# Designing a minibinder for a carbon monoxide dehydrogenase surface

The target is a bacterial carbon monoxide dehydrogenase, possibly just one domain of it. The chosen site poses a mixed chemical problem: small, greasy residues sit among several acidic ones, so a binder has to bury nonpolar surface while also answering negative charge. The starting point is a 91-residue helical minibinder. Everything here, poses and outcomes alike, is a model's prediction, and no experiment has yet checked any of it.

Target sequence: MKIEGSFTLEAPIRTVWDYLLNIEEMSQCIPGVSALETIDTKSYRGELQIKVGPIKAAFGGTVTLLELEPPHRLVAEIVADDRRNASQVKATFTSILKSLADGTEVTYTIDANVRGRLAQFGQAVAQSTAKKMAAAFGSCMQEKIDAGEAA

Starting binder sequence: SPATALAAAASLERFDRRYARKLSPFDRQALRFYARMLRRAARNGDGNIPKLLRQGARNVGKIKRDPRSTVSQADVDRFLERFIRRYLRRR

Here is the predicted structure of the unmutated complex.
Amino acid sequence: MKIEGSFTLEAPIRTVWDYLLNIEEMSQCIPGVSALETIDTKSYRGELQIKVGPIKAAFGGTVTLLELEPPHRLVAEIVADDRRNASQVKATFTSILKSLADGTEVTYTIDANVRGRLAQFGQAVAQSTAKKMAAAFGSCMQEKIDAGEAA
Amino acid sequence: SPATALAAAASLERFDRRYARKLSPFDRQALRFYARMLRRAARNGDGNIPKLLRQGARNVGKIKRDPRSTVSQADVDRFLERFIRRYLRRR
């Protein structure tokens, strides 16, 4: 399953990159994230409660940073289980930042292998869920950047 | 004031042009971004001009941290002090 999309932040690329790598601040902008903790310099453990179509999912798992190419490219591996729906997800998340005249374009790609009950949902449901999360994330990050860069 | 925003934007644009060969693409993009935002705020009156001036000044201070920018620290510091004195001394 492959999910992709983009959003724009009104900030320079180096600023956007710095805020995206601040895990404490950035994670506050992901709806449903809790219990986030650092395992080591490249990995994090956490929980995510989200709605996928009509189904509520409660994921627990890890995120491992595979590549960091400041200020353009981040690649991470996500391994998670959802006990509520007897489902497992293994995904590669790729984010590319591109300079624009009026901001920074953030493009994401998620290449996911889904097993269990959640595997029955198609590309359209996953894409819609990702789009909603990205919009909320973008608005929240924009507020954080605007406030933090004015101080 | 709108006049202050326009003057500050022009100052950022001049620094970008003057040191174009010594600034990283990212530093140039940031200078142009804040100049554009200041000009937009001057036209629309909807932005917080003092906030944009502070953000612009903070960005200039970060130029020294980018190893791809070869502009001298002295030139950056001189510009930054002048920018702060002229546009950020007080509201």
């Amino acid at each position: 399953m492959k999910i992709e999309g983009s959003f724009t932040l009104e900030a320079p690329i180096r600023t956007v990159w710095d805020y995206l790598l601040n895990i404490e601040e950035m994670s506050q902008c992901i709806p449903g994230v809790s219990a986030l903790e650092t395992i080591d310099t490249k990995s994090y453990r956490g929980e995510l409660q989200i709605k996928v179509g009509p189904i509520k999912a409660a994921f627990g798992g890890t995120v491992t940073l595979l590549e960091l190419e400041p200020p353009h490219r981040l690649v991470a591996e996500i391994v998670a289980d959802d006990r509520r729906n007897a489902s497992q997800v293994k995904a590669t998340f790729t984010s590319i930042l591109k300079s624009l005249a009026d901001g920074t374009e953030v493009t994401y790609t998620i290449d996911a292998n889904v097993r269990g009950r959640l595997a029955q949902f198609g590309q359209a449901v996953a894409q819609s869920t990702a789009k909603k999360m990205a919009a909320a994330f973008g608005s929240c990050m924009q507020e954080k950047i605007d406030a933090g860069e004015a101080a | 004031s709108p006049a202050t925003a326009l003057a500050a934007a022009a100052s950022l644009e001049r620094f970008d042009r003057r040191y174009a060969r010594k600034l990283s693409p990212f530093d140039r993009q940031a200078l142009r971004f804040y100049a554009r935002m200041l000009r937009r705020a001057a036209r629309n009156g909807d932005g917080n001009i003092p906030k944009l001036l502070r953000q612009g000044a903070r960005n200039v201070g970060k130029i020294k941290r980018d190893p791809r920018s070869t502009v001298s620290q002295a030139d950056v510091d001189r510009f930054l002090e002048r920018f702060i004195r002229r546009y950020l001394r007080r509201r």

On the target, the site joins the loop E10–P12 and its neighbour I13, the stretch from S99 to T104, and a late helix containing D146, E149 and A150. The binder covers it with two helices. In helix 2, F26, A30, F33 and Y34 lie against nonpolar surface around P12, while R36 and R40 form salt bridges with D102 and E10. In helix 3, R54, Q55, R58 and K62 face the target's late helix. D66, in the loop that follows, pairs with R14. This is the first working design.

## 1. K62Y

K62 sits on binder helix 3 and forms a salt bridge with the target's E149. The change puts an aromatic ring there. Predicted binding with K62Y holds at about the same level, so the working design stays as it is. Y62 has no steady target contact, the pose shifts, and R58 loses its H-bond to the backbone of A151. Tyrosine carries no charge to offer E149, yet the lost salt bridge seems to cost little overall.

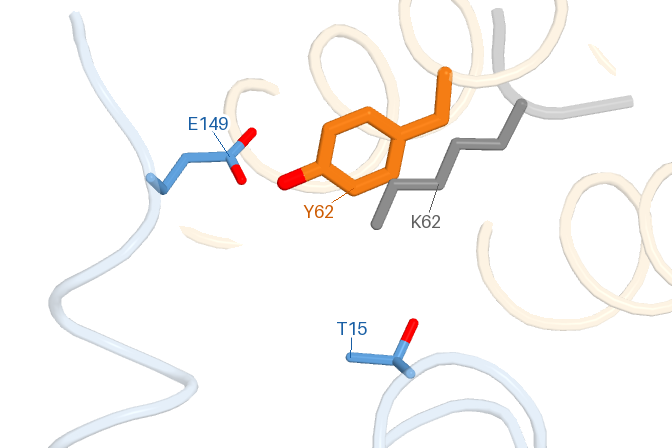
K62Y in close-up, with the old lysine in gray, the new tyrosine in orange, and target residues T15 and E149 in blue. Only one of the repeated predictions is pictured each time, with dashes for its possible hydrogen bonds; only those that persist from model to model count as bonds in the text.

## 2. A30L

A30 is a small residue on binder helix 2, resting against the target's P12. Leucine keeps the position nonpolar but makes it bulkier. The A30L variant looks like a far worse binder than the working design, by prediction, and is dropped. The model no longer settles on a trustworthy pose, so the new contacts can't be read. A likely reason is size: the space beside P12 may not admit the larger side chain.

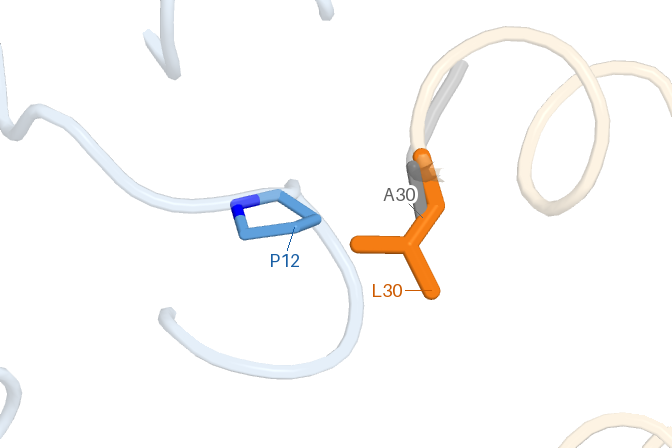
A30L laid onto the earlier design's pose, beside target residue P12.

## 3. A30S and F33I

Two changes on helix 2 arrive together. A30 touches P12, and F33 covers E10, A11, P12 and D102. Serine adds a small polar group at the first position; isoleucine swaps an aromatic ring for a smaller, branched side chain at the second. Together, A30S and F33I are expected to weaken binding, and the working design is kept. The pose is again unreliable. Serine's polarity may suit P12 poorly, but this pair can't show which change does the harm.

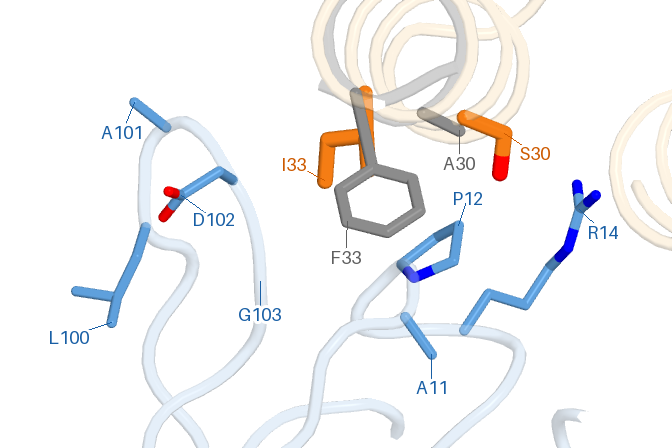
F33I and A30S in close-up, near target residues A11, P12, D102 and G103.

## 4. K51N

K51 lies on helix 3, with only a marginal contact to D146 and A150 on the target. Asparagine is shorter and uncharged. Predicted binding with K51N holds roughly level, and the change is not carried forward. N51 rests against A150, and elsewhere the binder's D27 gains a salt bridge with R14 while R58 loses its H-bond to the backbone of A151. With so little contact to begin with, losing the lysine's charge probably matters little here.

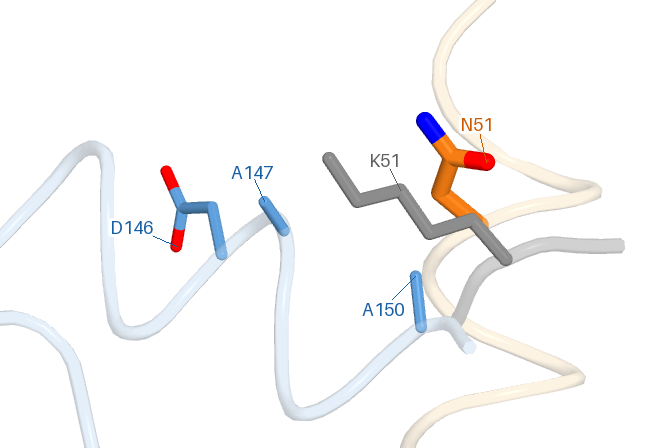
K51N in close-up, with target residues D146, A147 and A150.

## 5. R54D

R54, on helix 3, makes an H-bond to the backbone of A150. The change replaces its positive charge with a negative one. The R54D variant looks like a worse binder than the working design, again by prediction, so R54 stays. No dependable pose emerges. The target's helix already carries D146 and E149 in this region, so repulsion between like charges is a plausible cause.

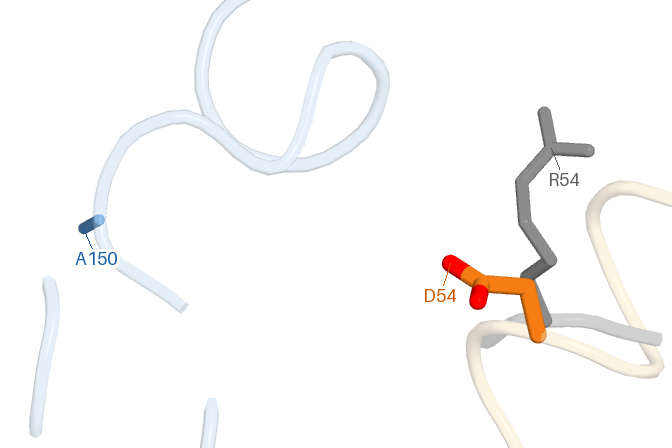
R54D in close-up, with target residue A150.

## 6. M37R

M37 is on helix 2, with just a slight contact to D102. Arginine brings a long, positively charged side chain. M37R is expected to improve binding, and it joins the working design. In the model, R37 forms a salt bridge with E10. The gain has a price: R40 gives up its own salt bridge with E10, and R58 its H-bond to the backbone of A151. The number of polar contacts therefore doesn't explain the result, though a positive charge plainly suits this acidic edge better than methionine does.

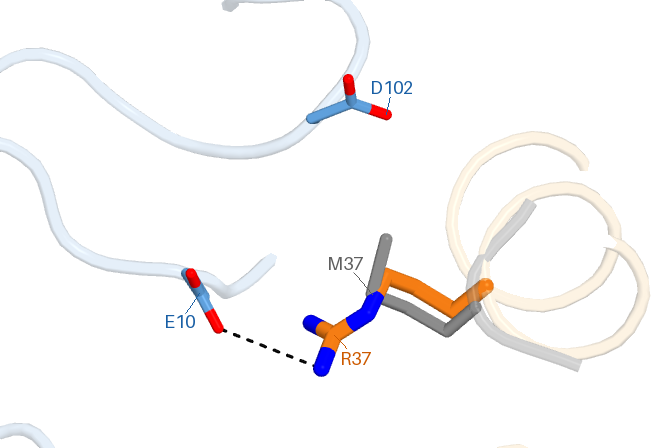
M37R in close-up, with target residues E10 and D102.

## 7. Q29E and F33L

Both changes are on helix 2. Q29 touches P12, and F33 still spans E10, A11, P12 and D102. Glutamate adds a negative charge; leucine is nonpolar but not aromatic. Binding with Q29E and F33L worsens in the prediction, and neither change is kept. E29 makes an H-bond to S99, while L33 trades E10 for G103. R37 gains an H-bond to the backbone of E10 and Q55 one to D146, but D66 loses its salt bridge with R14. That lost ion pair may contribute, though the two changes can't be told apart.

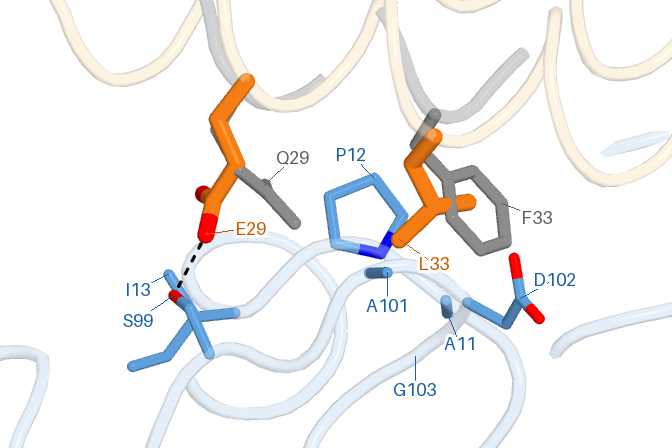
F33L and Q29E in close-up, near target residues P12, S99, D102 and G103.

## 8. F26T and A30P

F26, on helix 2, covers I13, P71 and H72, and A30 sits against P12. The variant makes the first smaller and more polar, and the second a proline. It looks like neither a better nor a worse binder than the working design, as modelled, and is set aside. T26 keeps only I13, while P30 still touches P12. Q29 gains H-bonds to the backbones of I13, L100 and G103, but K51, R54 and Q55 each lose a contact with the target's late helix. These gains and losses may simply offset each other.

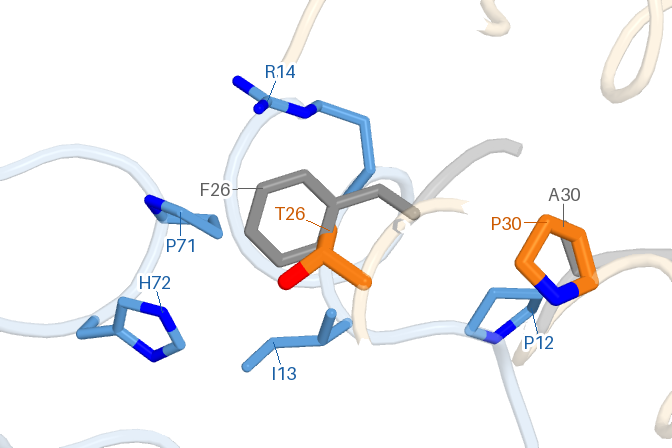
F26T and A30P in close-up, with target residues P12, I13, P71 and H72.

## 9. Q55I

Q55 is on helix 3, where it makes an H-bond to the backbone of D146 and lies against E149 and A150. Isoleucine is nonpolar and can't form that bond. Q55I is expected to weaken binding in this version of the design, so Q55 remains. I55 touches only E149. R54 loses its contacts with A150 and R37 its salt bridge with E10, while Q29 and R58 pick up new ones. The loss of side-chain polarity, without much nonpolar contact in return, is a reasonable explanation.

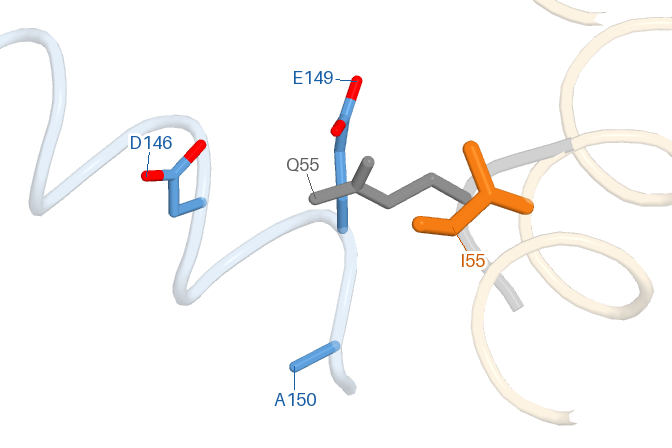
Q55I in close-up, with target residues D146, E149 and A150.

## 10. R68E

R68 lies in a loop after helix 3 and has no steady contact with the target. The change reverses its charge. Predicted binding with R68E worsens sharply, and the working design is unchanged. The model also loses confidence in the pose. Since R68 touches nothing on the target, the contacts don't explain so large an effect.

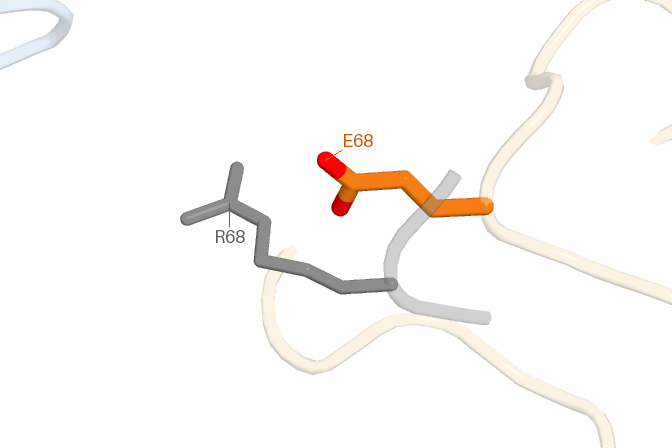
R68E in close-up, with no target residue near enough to be drawn.

## 11. K51M and K62E

Both changes are on helix 3. K51 now rests on D146 and A150, and K62 pairs with E149. Methionine removes one positive charge, and glutamate reverses the other. The double variant looks like a worse binder than the working design in the prediction, and both lysines stay. M51 keeps only D146, E62 has no steady contact, and R54 and Q55 lose contacts nearby. Placing a second acid near E149 is probably unfavourable, but the pair leaves the blame unassigned.

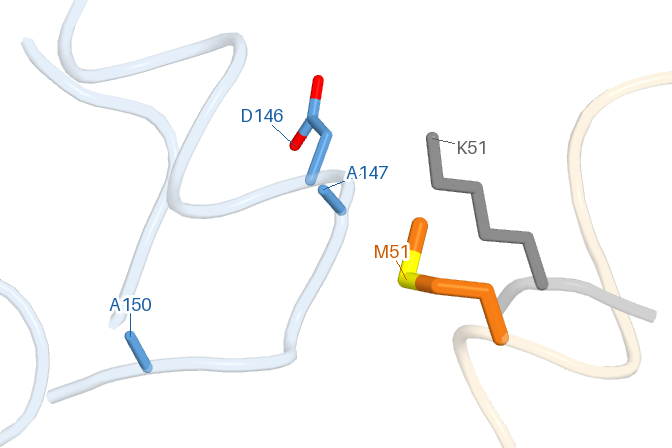
K51M in close-up, with target residues D146, A147 and A150.

## 12. F33I and Y87F

F33 holds its place against E10, A11, P12 and D102. Y87, on helix 4, has no steady target contact, and phenylalanine merely removes its hydroxyl. F33I and Y87F together are expected to improve binding by a large margin, and both enter the working design. I33 touches A11, P12, D102 and G103, while F87 still touches nothing. Q29 gains H-bonds to the backbones of I13, L100 and G103, though K51 and R58 each lose a contact. The smaller isoleucine may let helix 2 sit more favourably, but this variant alone can't divide the credit.

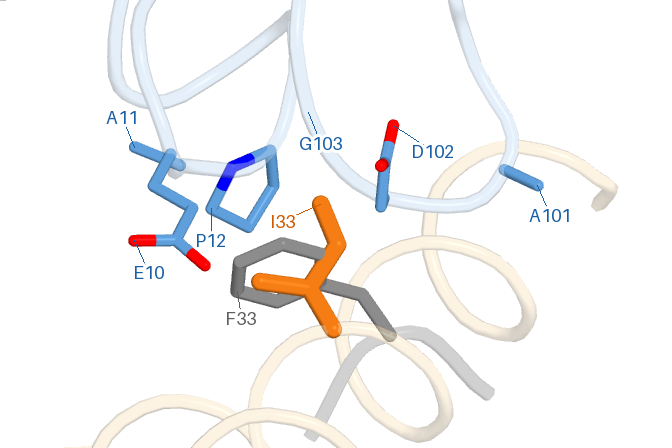
F33I in close-up, with target residues E10, A11, P12, D102 and G103.

## 13. Q55I

The change at position 55 returns, now with I33 and F87 in place. Q55 again has its H-bond to the backbone of D146 and its contacts with E149 and A150. Predicted binding with Q55I improves this time, and the change is adopted. I55 lies against D146, E149 and A150, K51 regains D146, and K62 gains an H-bond to T15. The fuller nonpolar contact probably repays the lost H-bond, which it did not do in the earlier setting.

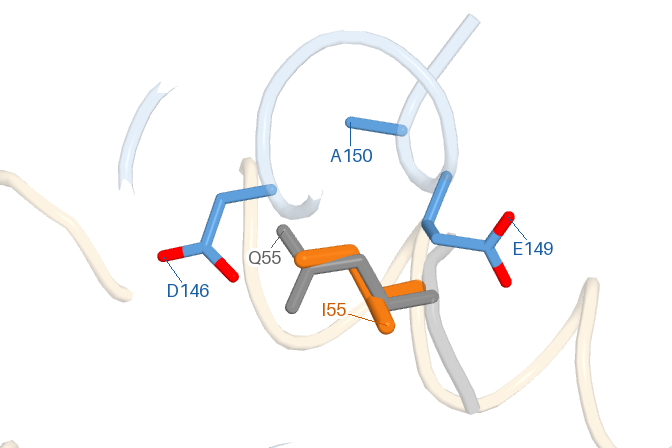
Q55I in close-up on the updated design, with target residues D146, E149 and A150.

## 14. R37K

R37 now makes an H-bond to the backbone of E10 and salt bridges with both E10 and D146. Lysine keeps the positive charge on a different head group. The R37K variant looks like a worse binder than the working design, according to the model, so arginine stays. K37 retains the backbone H-bond and the D146 salt bridge but loses the one with E10. Charge alone, it seems, is not enough; arginine's broader head group may serve two acids better.

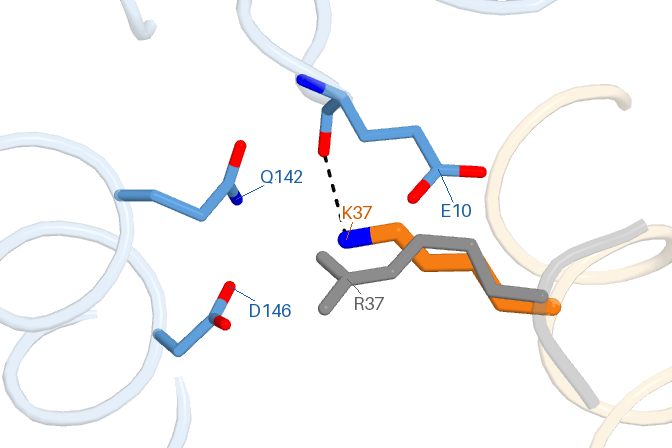
R37K in close-up, with target residues E10, Q142 and D146.

## 15. I33F

This change restores the original aromatic ring at position 33 and leaves everything else alone. I33F is expected to weaken binding severely, and I33 is kept. F33 regains E10 but loses G103, and R36 gains an H-bond to the backbone of A101. All three of Q29's backbone H-bonds disappear. The larger ring probably disturbs the arrangement that lets Q29 reach them.

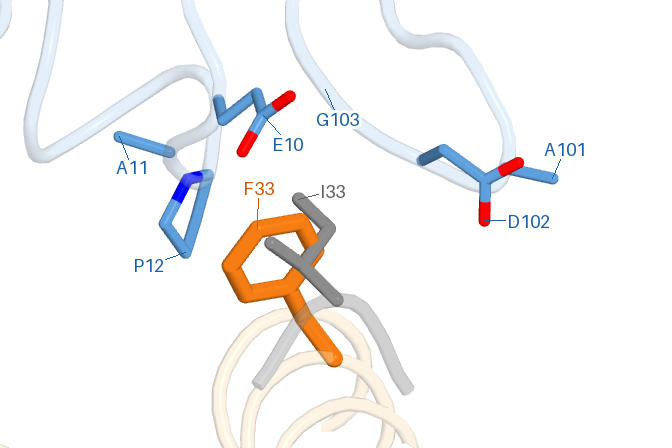
I33F in close-up, with target residues E10, A11, P12, D102 and G103.

## The final design

The best design overall carries M37R, F33I, Y87F and Q55I, and is predicted to bind far better than the starting binder.

Final binder sequence: SPATALAAAASLERFDRRYARKLSPFDRQALRIYARRLRRAARNGDGNIPKLLRIGARNVGKIKRDPRSTVSQADVDRFLERFIRRFLRRR

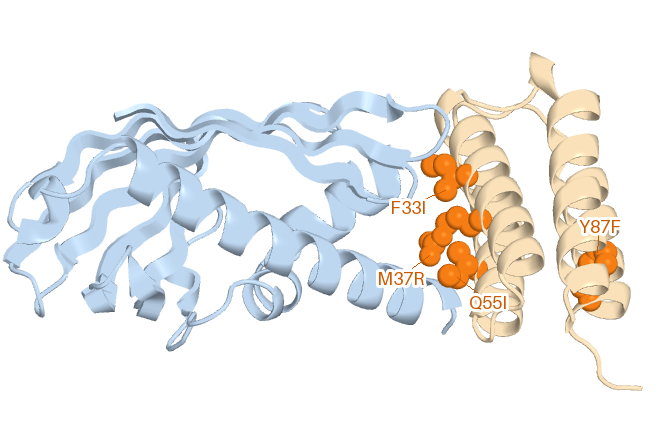
The whole final complex, with the target in pale blue, the binder in pale orange, and the side chains that differ from the start as orange spheres.

## What this target wants from a binder

The predictions favor a close-fitting helix 2 against the E10–P12 loop and its neighbours. Position 33 wants a mid-sized, branched nonpolar side chain: isoleucine clearly beats phenylalanine in the later design, although its first appearance, alongside A30S, fares poorly. Position 30 should avoid leucine's bulk; alanine is the safe choice, and proline is tolerated in combination with F26T. Q29 is worth keeping for its backbone H-bonds, but those same bonds appear in the F26T and A30P variant without any gain, so they are not sufficient alone.

Acidic E10 and D146 call for arginine at position 37, which outperforms both methionine and lysine. On helix 3, position 54 should not turn acidic. Position 55 suits isoleucine only once the surrounding design lets it make full contact. Positions 51 and 62 tolerate some single changes, but altering both at once, with an acid at 62, is predicted to hurt. R68 is best left alone, for reasons the contacts don't reveal, and the separate contribution of Y87F remains unknown.